# Designing a minibinder for a PHA accumulation regulator domain

The target is a bacterial PHA accumulation regulator DNA-binding N-terminal domain-containing protein.

Target sequence: MLEEKGTLPFGIERDGAVHRKYTLREQLVCDAIEVFDSDDAERAGKSDSFFGVCVMAQRLSVDGIPQEEITTALLMTMRQTDFNELAAADKRLEEKRRTFRGAAEAAAKAPDSVGEAGA

Starting binder sequence: RDFRRRFFERFSRRQLERLIRRYRRLILSFFRRRLSGEEVRIFRRKLQRLSDRRLYLFFAYLVVHNDDFFDYVLRSLDRASLFAYFLD

Structure prediction before any mutation:
Amino acid sequence: MLEEKGTLPFGIERDGAVHRKYTLREQLVCDAIEVFDSDDAERAGKSDSFFGVCVMAQRLSVDGIPQEEITTALLMTMRQTDFNELAAADKRLEEKRRTFRGAAEAAAKAPDSVGEAGA
Amino acid sequence: RDFRRRFFERFSRRQLERLIRRYRRLILSFFRRRLSGEEVRIFRRKLQRLSDRRLYLFFAYLVVHNDDFFDYVLRSLDRASLFAYFLD
């Protein structure tokens, strides 16, 4: 499973401490299903922005914050700068995914096509 | 985009309910080719748990926001509609 790690510019405050180190996993098809199998389903159906936040909450983890507290509601309170960092990480994830697929396809061919250490 | 919204505005509630029940299998078929084997198993289980209302919301989301799925549905509806029409 592909992931991107980074640091939130401001971070999320919890119990007097600020938590900034995050991991964002790649989006799975089931993330959308989970949104539509929740109380957020109706609102997510009406708002692309809200749906996006819901899916981000499924994919985000932050060091020092229990996963059950990483909710749509919490993300809706984030500073825009912090959310922009998550969006940038998502973009890096998409680039990494495309490179990984390309490398996997090359590896499937390269062992036979090269035949030597030149792989 | 206006076309996609107008497309579904033309269907009655009853027509949409029939389409959604028929298309649970189409949603699975569409994603089976795009997911790994383990992802497909998890996806199928979760999709089968959705209520008809929530399945409708998920289906509507896919039609509006997934170009490949919209095209897939249009091709499937066109064949089914033509097939049913010619059989009458």
């Amino acid at each position: 499973m592909l992931e991107e790690k980074g640091t939130l510019p401001f971070g999320i405050e919890r119990d007097g401490a600020v938590h900034r180190k995050y991991t964002l996993r790649e989006q799975l098809v089931c993330d959308a299903i989970e949104v539509f199998d929740s109380d957020d389903a109706e609102r997510a159906g009406k708002s692309d922005s809200f749906f996006g936040v819901c899916v981000m909450a499924q994919r985000l983890s932050v060091d020092g914050i229990p996963q059950e507290e990483i909710t749509t509601a919490l993300l809706m309170t984030m500073r825009q700068t912090d959310f922009n960092e998550l969006a940038a990480a998502d973009k890096r994830l998409e680039e990494k995914r495309r490179t990984f697929r390309g490398a996997a396809e090359a590896a499937a061919k390269a062992p036979d096509s090269v035949g030597e250490a030149g792989a | 985009r206006d076309f996609r919204r107008r497309f579904f505005e033309r269907f009655s509630r009853r027509q949409l309910e029939r389409l959604i029940r028929r298309y649970r299998r189409l949603i699975l078929s569409f994603f089976r080719r795009r997911l790994s084997g383990e992802e497909v198993r998890i996806f199928r289980r979760k999709l089968q748990r959705l209520s008809d209302r929530r399945l409708y919301l998920f289906f509507a989301y896919l039609v509006v926001h997934n170009d490949d799925f919209f095209d897939y549905v249009l091709r499937s509806l066109d064949r089914a509609s033509l097939f049913a029409y010619f059989l009458d």

All structures and binding outcomes here come from computational predictions of the complex, not from measurements.

## The patch around target F36

Step 1. What does Y61→H do to the starting design, the first baseline? Binder Y61, in helix 4, packs against target F36 and F51.

Result: Computed binding goes up, and this variant becomes the baseline. H61 touches the same phenylalanines, so the contacts do not explain the gain. A smaller ring may simply fit more comfortably.

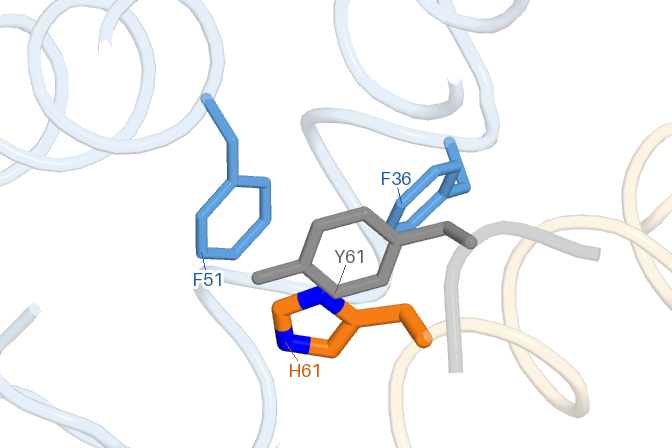
Y61→H beside target F36 and F51, with the old side chain gray, the new one orange and target residues blue. Here and below, any dashes link polar atoms that lie close in one sampled model; only those that persist from model to model count as bonds in the text.

Step 2. How does the binder respond to R34→E/F58→N/D68→K? F58, in helix 4, rests on target A32, I33 and F36. R34 (helix 2) and D68 (helix 5) have no steady target contact.

Result: The edits are predicted to be severely damaging and are dropped. No reliable binding arrangement emerges. Putting polar asparagine against a hydrophobic patch is a plausible cause, though the two charge reversals could contribute.

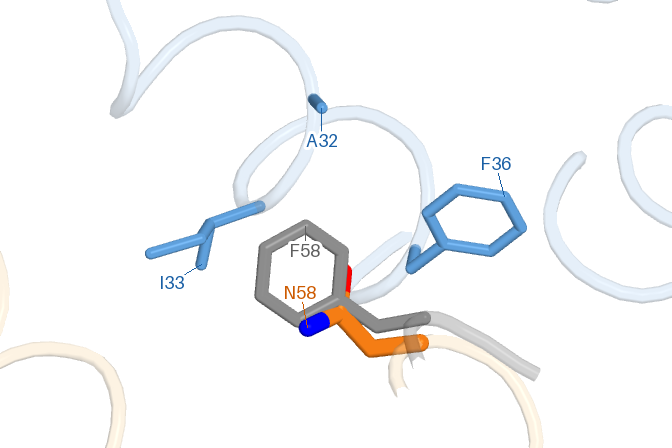
F58→N, overlaid on the earlier design's pose, with target A32, I33 and F36.

## Around target V29 and I33

Step 3. What follows from F43→I/L77→Y? Binder F43, in helix 3, packs against target V29 and I33, while the loop residue L77 makes no lasting contact.

Result: Predicted affinity increases, and both edits join the baseline. I43 keeps both partners, Y77 stays off the target, and binder K46 loses its contact with target I33. Isoleucine may nest better among these branched side chains, but neither edit can be credited separately.

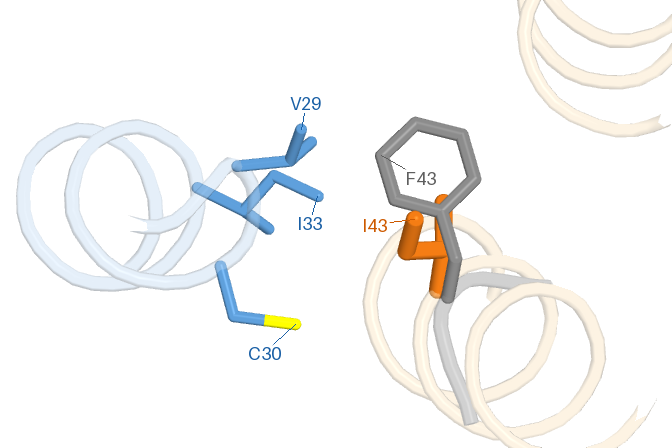
F43→I with target V29, C30 and I33.

Step 4. What is the effect of F31→V? Binder F31 lies against target V29 from helix 2.

Result: Computed binding goes down, so F31 stays. Valine only grazes target V29. It is hydrophobic too, but probably too short to cover the surface that the ring reaches.

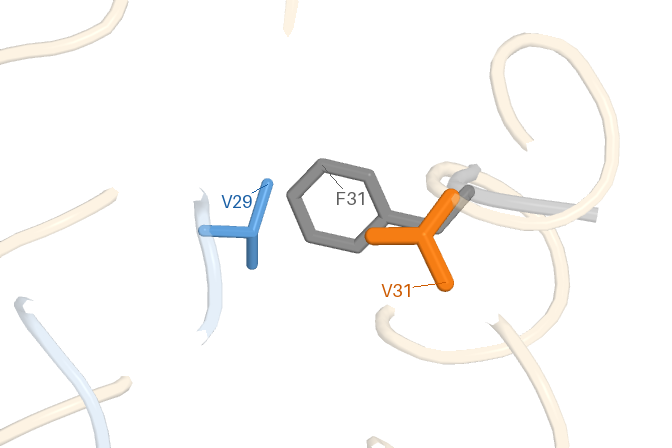
F31→V beside target V29.

## Helix 4 and the area near target D48

Step 5. How does L57→Y fare? Binder L57, in helix 4, packs against target F36, A41 and E42.

Result: The edit is predicted to destabilize the complex and is set aside. Y57 still meets target F36 and E42, but exchanges A41 for G45. The longer ring seems to overshoot a recess that leucine fills.

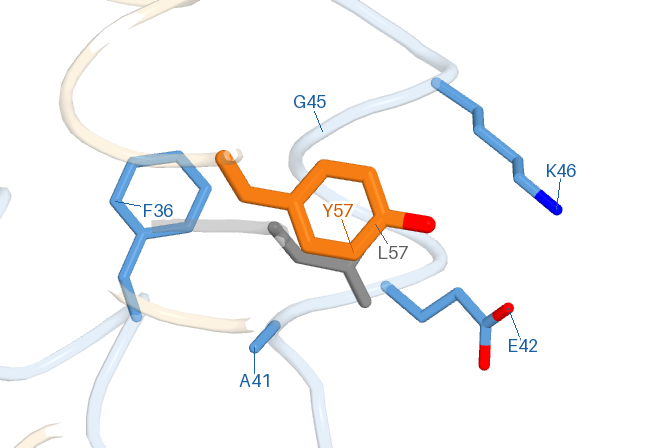
L57→Y with target F36, A41, E42, G45 and K46.

Step 6. What happens with F58→M alone? The binder's phenylalanine spans target A32, I33 and F36.

Result: Predicted affinity decreases sharply, and F58 is retained. Methionine reaches target I33 and F36 but misses A32, and a new contact between binder L35 and target V29 does not compensate. Together with the asparagine variant, this suggests that the patch needs a broad, rigid hydrophobic surface.

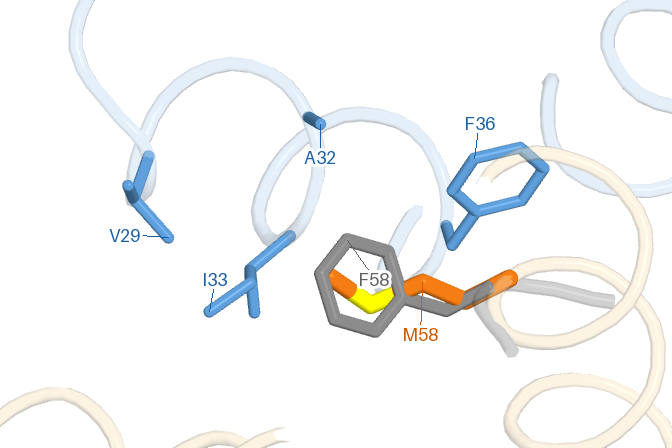
F58→M with target V29, A32, I33 and F36.

Step 7. What does R53→F/H61→F/H65→Q do to helix 4? Binder R53 forms a salt bridge with target E42, H61 packs against target F36 and F51, and H65 rests on and hydrogen-bonds to target D48.

Result: Computed binding falls a long way, leaving the baseline unchanged. F53 lies against target E42 with no charge to pair with it. F61 adds target A32 to its partners, and Q65 hardly reaches target D48. The lost polar interactions may outweigh the added packing, although the effects cannot be separated.

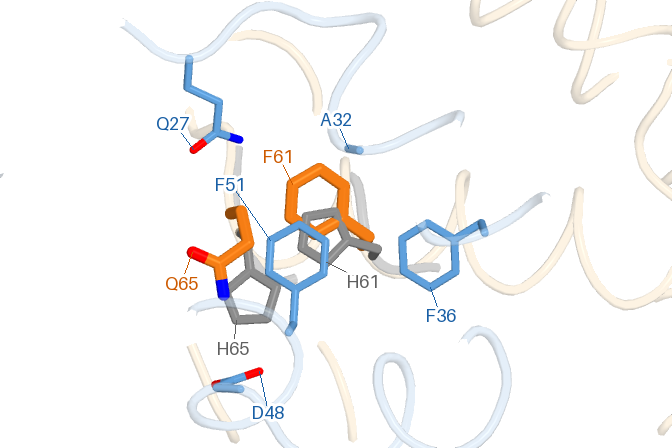
H61→F and H65→Q with target Q27, A32, F36, D48 and F51.

Step 8. What comes of R5→W? Binder R5, in helix 1, makes a salt bridge with target D48.

Result: The edit is predicted to be tolerated, with essentially no change, and is not adopted. W5 gives up the bridge and only brushes target G45. This ion pair may be exposed to water, which would make it worth little.

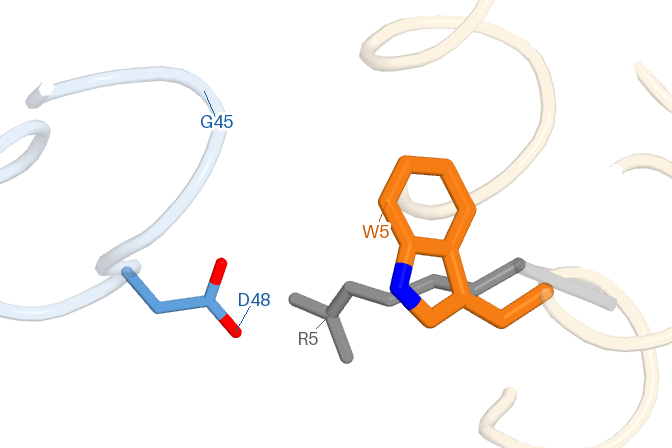
R5→W with target G45 and D48.

## Helix 3 and the loop after it

Step 9. How does G37→R/I42→E/S51→T compare with the baseline? In helix 3, binder I42 lightly touches target C30 and G37 has no steady contact. Nor does S51, in the following loop.

Result: The combination is predicted to be advantageous and becomes the new baseline. Binder E42 packs against target C30, while R37 and T51 remain off the target. Closer packing could help, as could replacing a flexible glycine in a helix, but no edit is isolated.

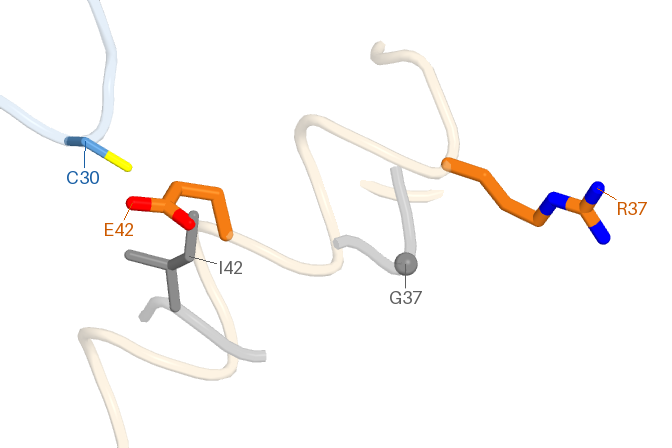
I42→E and G37→R, with target C30.

Step 10. What about R34→Y/L50→R/R54→L? Binder R34 now skims target P111, D112 and S113, and the loop residue L50 packs against target I33 and D37. R54, in helix 4, lies along target F36, D37, S38 and A41, forms salt bridges with D37 and D39, and hydrogen-bonds to the S38 backbone.

Result: Predicted affinity decreases steeply, and none of the edits is kept. The binder has no dependable placement. Leucine cannot reproduce R54's polar network, and R50 would bring charge beside hydrophobic target I33, so either could be responsible.

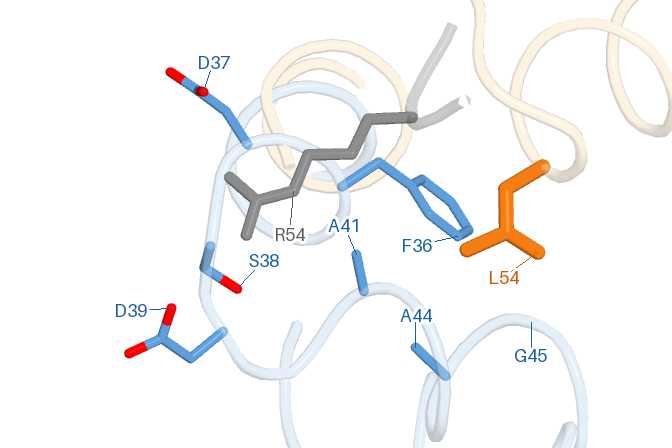
R54→L, overlaid on the earlier design's pose, with target F36, D37, S38, D39, A41, A44 and G45.

Step 11. What does L50→Y do by itself? The binder's leucine sits against target I33 and D37.

Result: It is predicted to destabilize the complex greatly, so L50 remains. Y50 keeps both partners, adds target F36 and hydrogen-bonds to the backbone of target I33, but the binder shifts. Binder L35 gains target V29, while binder E42 loses target C30 and binder K46 no longer packs against target C30 or E34. The bulky ring probably levers helix 3 out of place.

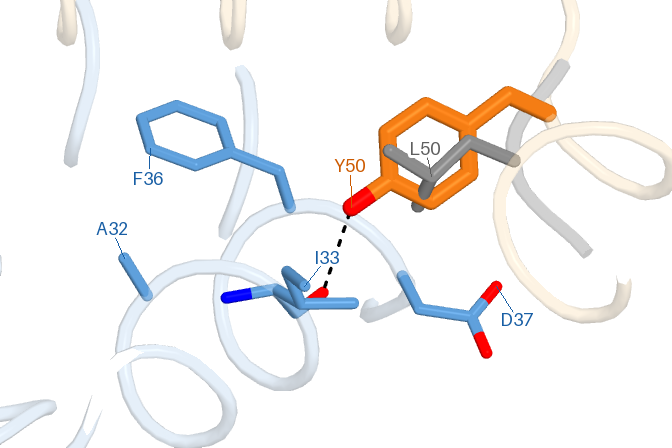
L50→Y with target A32, I33, F36 and D37.

## The target's acidic residues

Step 12. What is the effect of H65→Q alone? Binder H65 hydrogen-bonds to target D48.

Result: Computed binding holds about level, and the baseline keeps H65. Glutamine, also a hydrogen-bond donor, preserves the bond here. This suggests that the drop in step 7 owes more to the edits at 53 or 61, or to the combination.

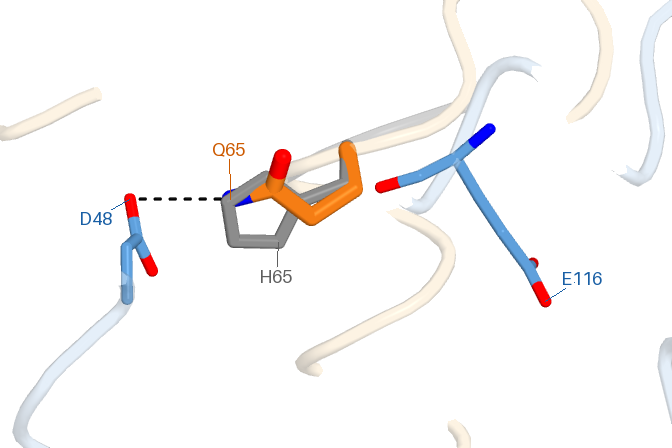
H65→Q with target D48 and E116.

Step 13. How does R49→Y/L50→Y fare? Binder R49, in helix 3, forms salt bridges with target E34 and D37, next to L50 on target I33 and D37.

Result: The pair is predicted to be highly damaging and is discarded. No trustworthy pose is found. Losing R49's charge may add to the trouble, but L50→Y causes a large predicted loss alone, so R49's own importance stays uncertain.

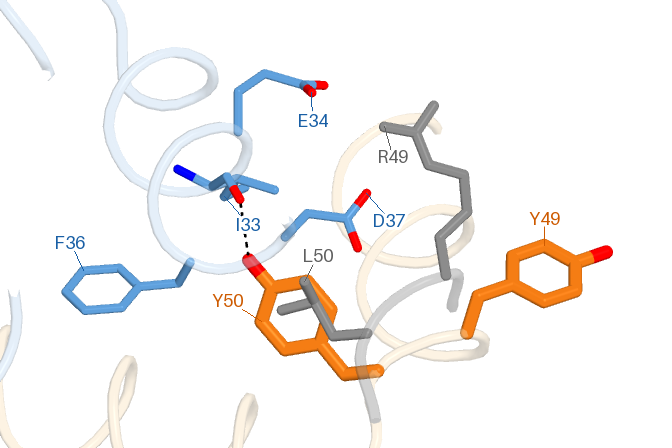
L50→Y and R49→Y with target I33, E34, F36 and D37.

## The binding face and outlying positions

Step 14. What does S81→K change? Binder S81, in helix 6, has no steady contact with the target.

Result: Predicted affinity is virtually unchanged, and the edit is not carried forward. K81 makes no contact either, and its charge is presumably too distant to matter.

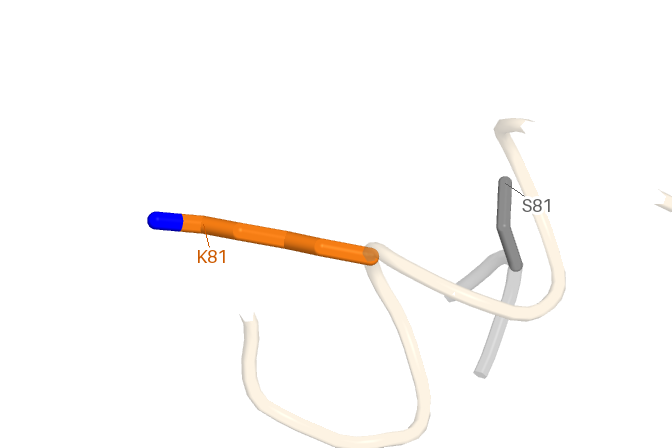
S81→K, with the old binder overlaid on the new pose and no target residue near enough to draw.

Step 15. What follows from F30→L/R54→S/L57→R? Binder F30, in helix 2, makes no regular target contact. R54 engages target F36 through D39 as well as A41, and L57 packs against target F36, A41 and E42.

Result: Computed binding goes down drastically, and the baseline stands. The prediction yields no convincing arrangement. Serine lacks R54's reach and charge, and R57 would replace hydrophobic packing with a charged group. Both are likely costs, though neither is isolated.

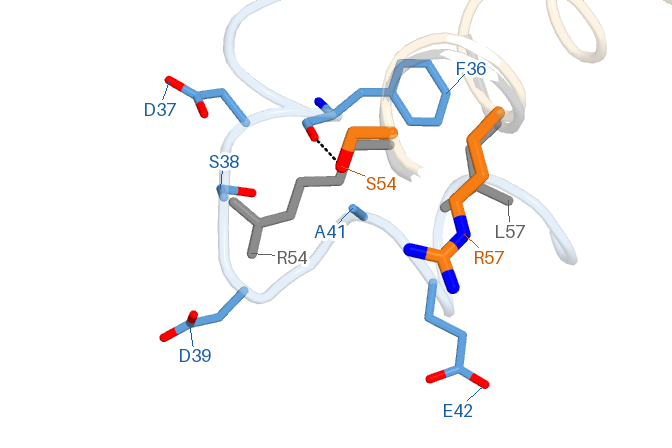
R54→S and L57→R with target F36, D37, S38, D39, A41 and E42.

Step 16. How does the binder respond to F30→A/I43→V? F30 stays off the target, while I43 packs against target V29 and I33.

Result: A large destabilization of the complex is predicted, so both edits are dropped. V43 keeps target I33 but loses V29, and A30 has no target contact. Valine may be too short, or removing F30's ring may weaken the binder's own fold.

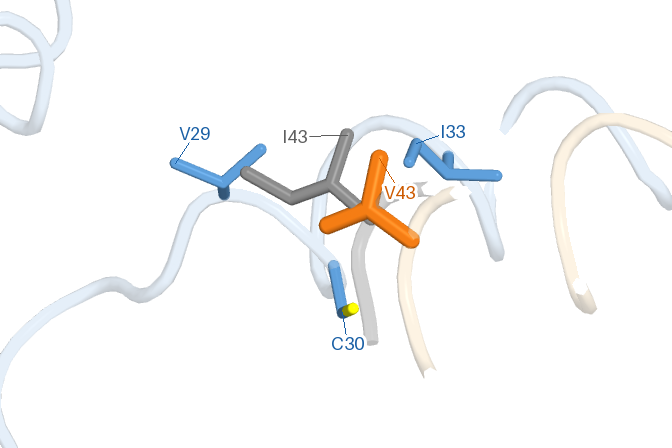
I43→V with target V29, C30 and I33.

Step 17. What comes of R1→S/S76→N? Neither binder R1, at the N-terminus, nor S76, in helix 5, touches the target consistently.

Result: Computed binding stays much the same, and the baseline is retained. The new residues also stay off the target, which probably explains the lack of effect.

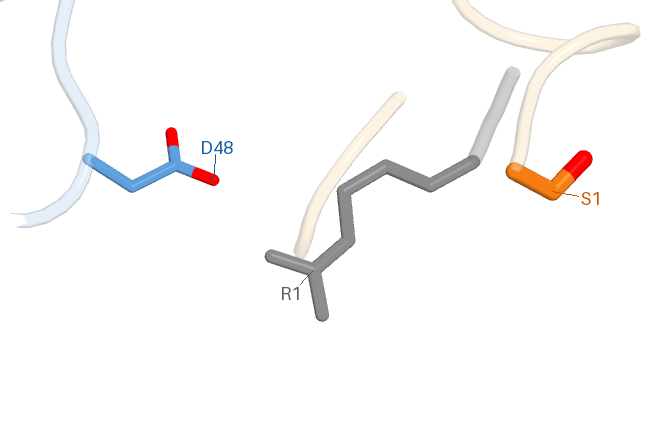
R1→S with target D48.

## The whole interface

The best design is the baseline from step 9, carrying G37→R/I42→E/F43→I/S51→T/Y61→H/L77→Y. Its interface is modelled with confidence, and its predicted affinity is far higher than that of the starting design.

Final binder sequence: RDFRRRFFERFSRRQLERLIRRYRRLILSFFRRRLSREEVREIRRKLQRLTDRRLYLFFAHLVVHNDDFFDYVLRSYDRASLFAYFLD

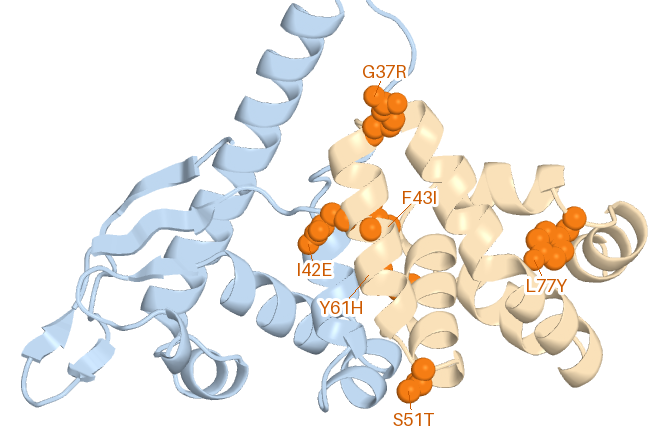
The final complex, with the target pale blue, the binder pale orange and side chains that differ from the start as orange spheres.

The predictions favor closely fitted hydrophobic side chains over target V29, A32, I33 and F36. On the binder, that means a full phenylalanine ring at 31 and 58 and leucine at 50 and 57, supported by L47 against target I33. Histidine is preferred to tyrosine at 61. Isoleucine at 43 and glutamate at 42 belong to favored combinations, though their separate contributions are unknown.

Around this core, the favored design meets the target's acids with positive charges. Binder K46 pairs with target E34, R49 with E34 and D37, R53 with E42, and R54 with D37 and D39. R49, R53 and R54 are replaced only alongside other edits, so the case for keeping them is suggestive. Near target D48 there is more freedom: histidine or glutamine serves at binder 65, and the R5 salt bridge appears dispensable.

The predictions argue against smaller or more flexible side chains at binder 31 and 58, against tyrosine at 50 or 57, and, less directly, against stripping the central arginines. Above all, they favor a fit that preserves the binder's seating, since new contacts bring no predicted benefit when a bulky residue displaces the rest of the interface.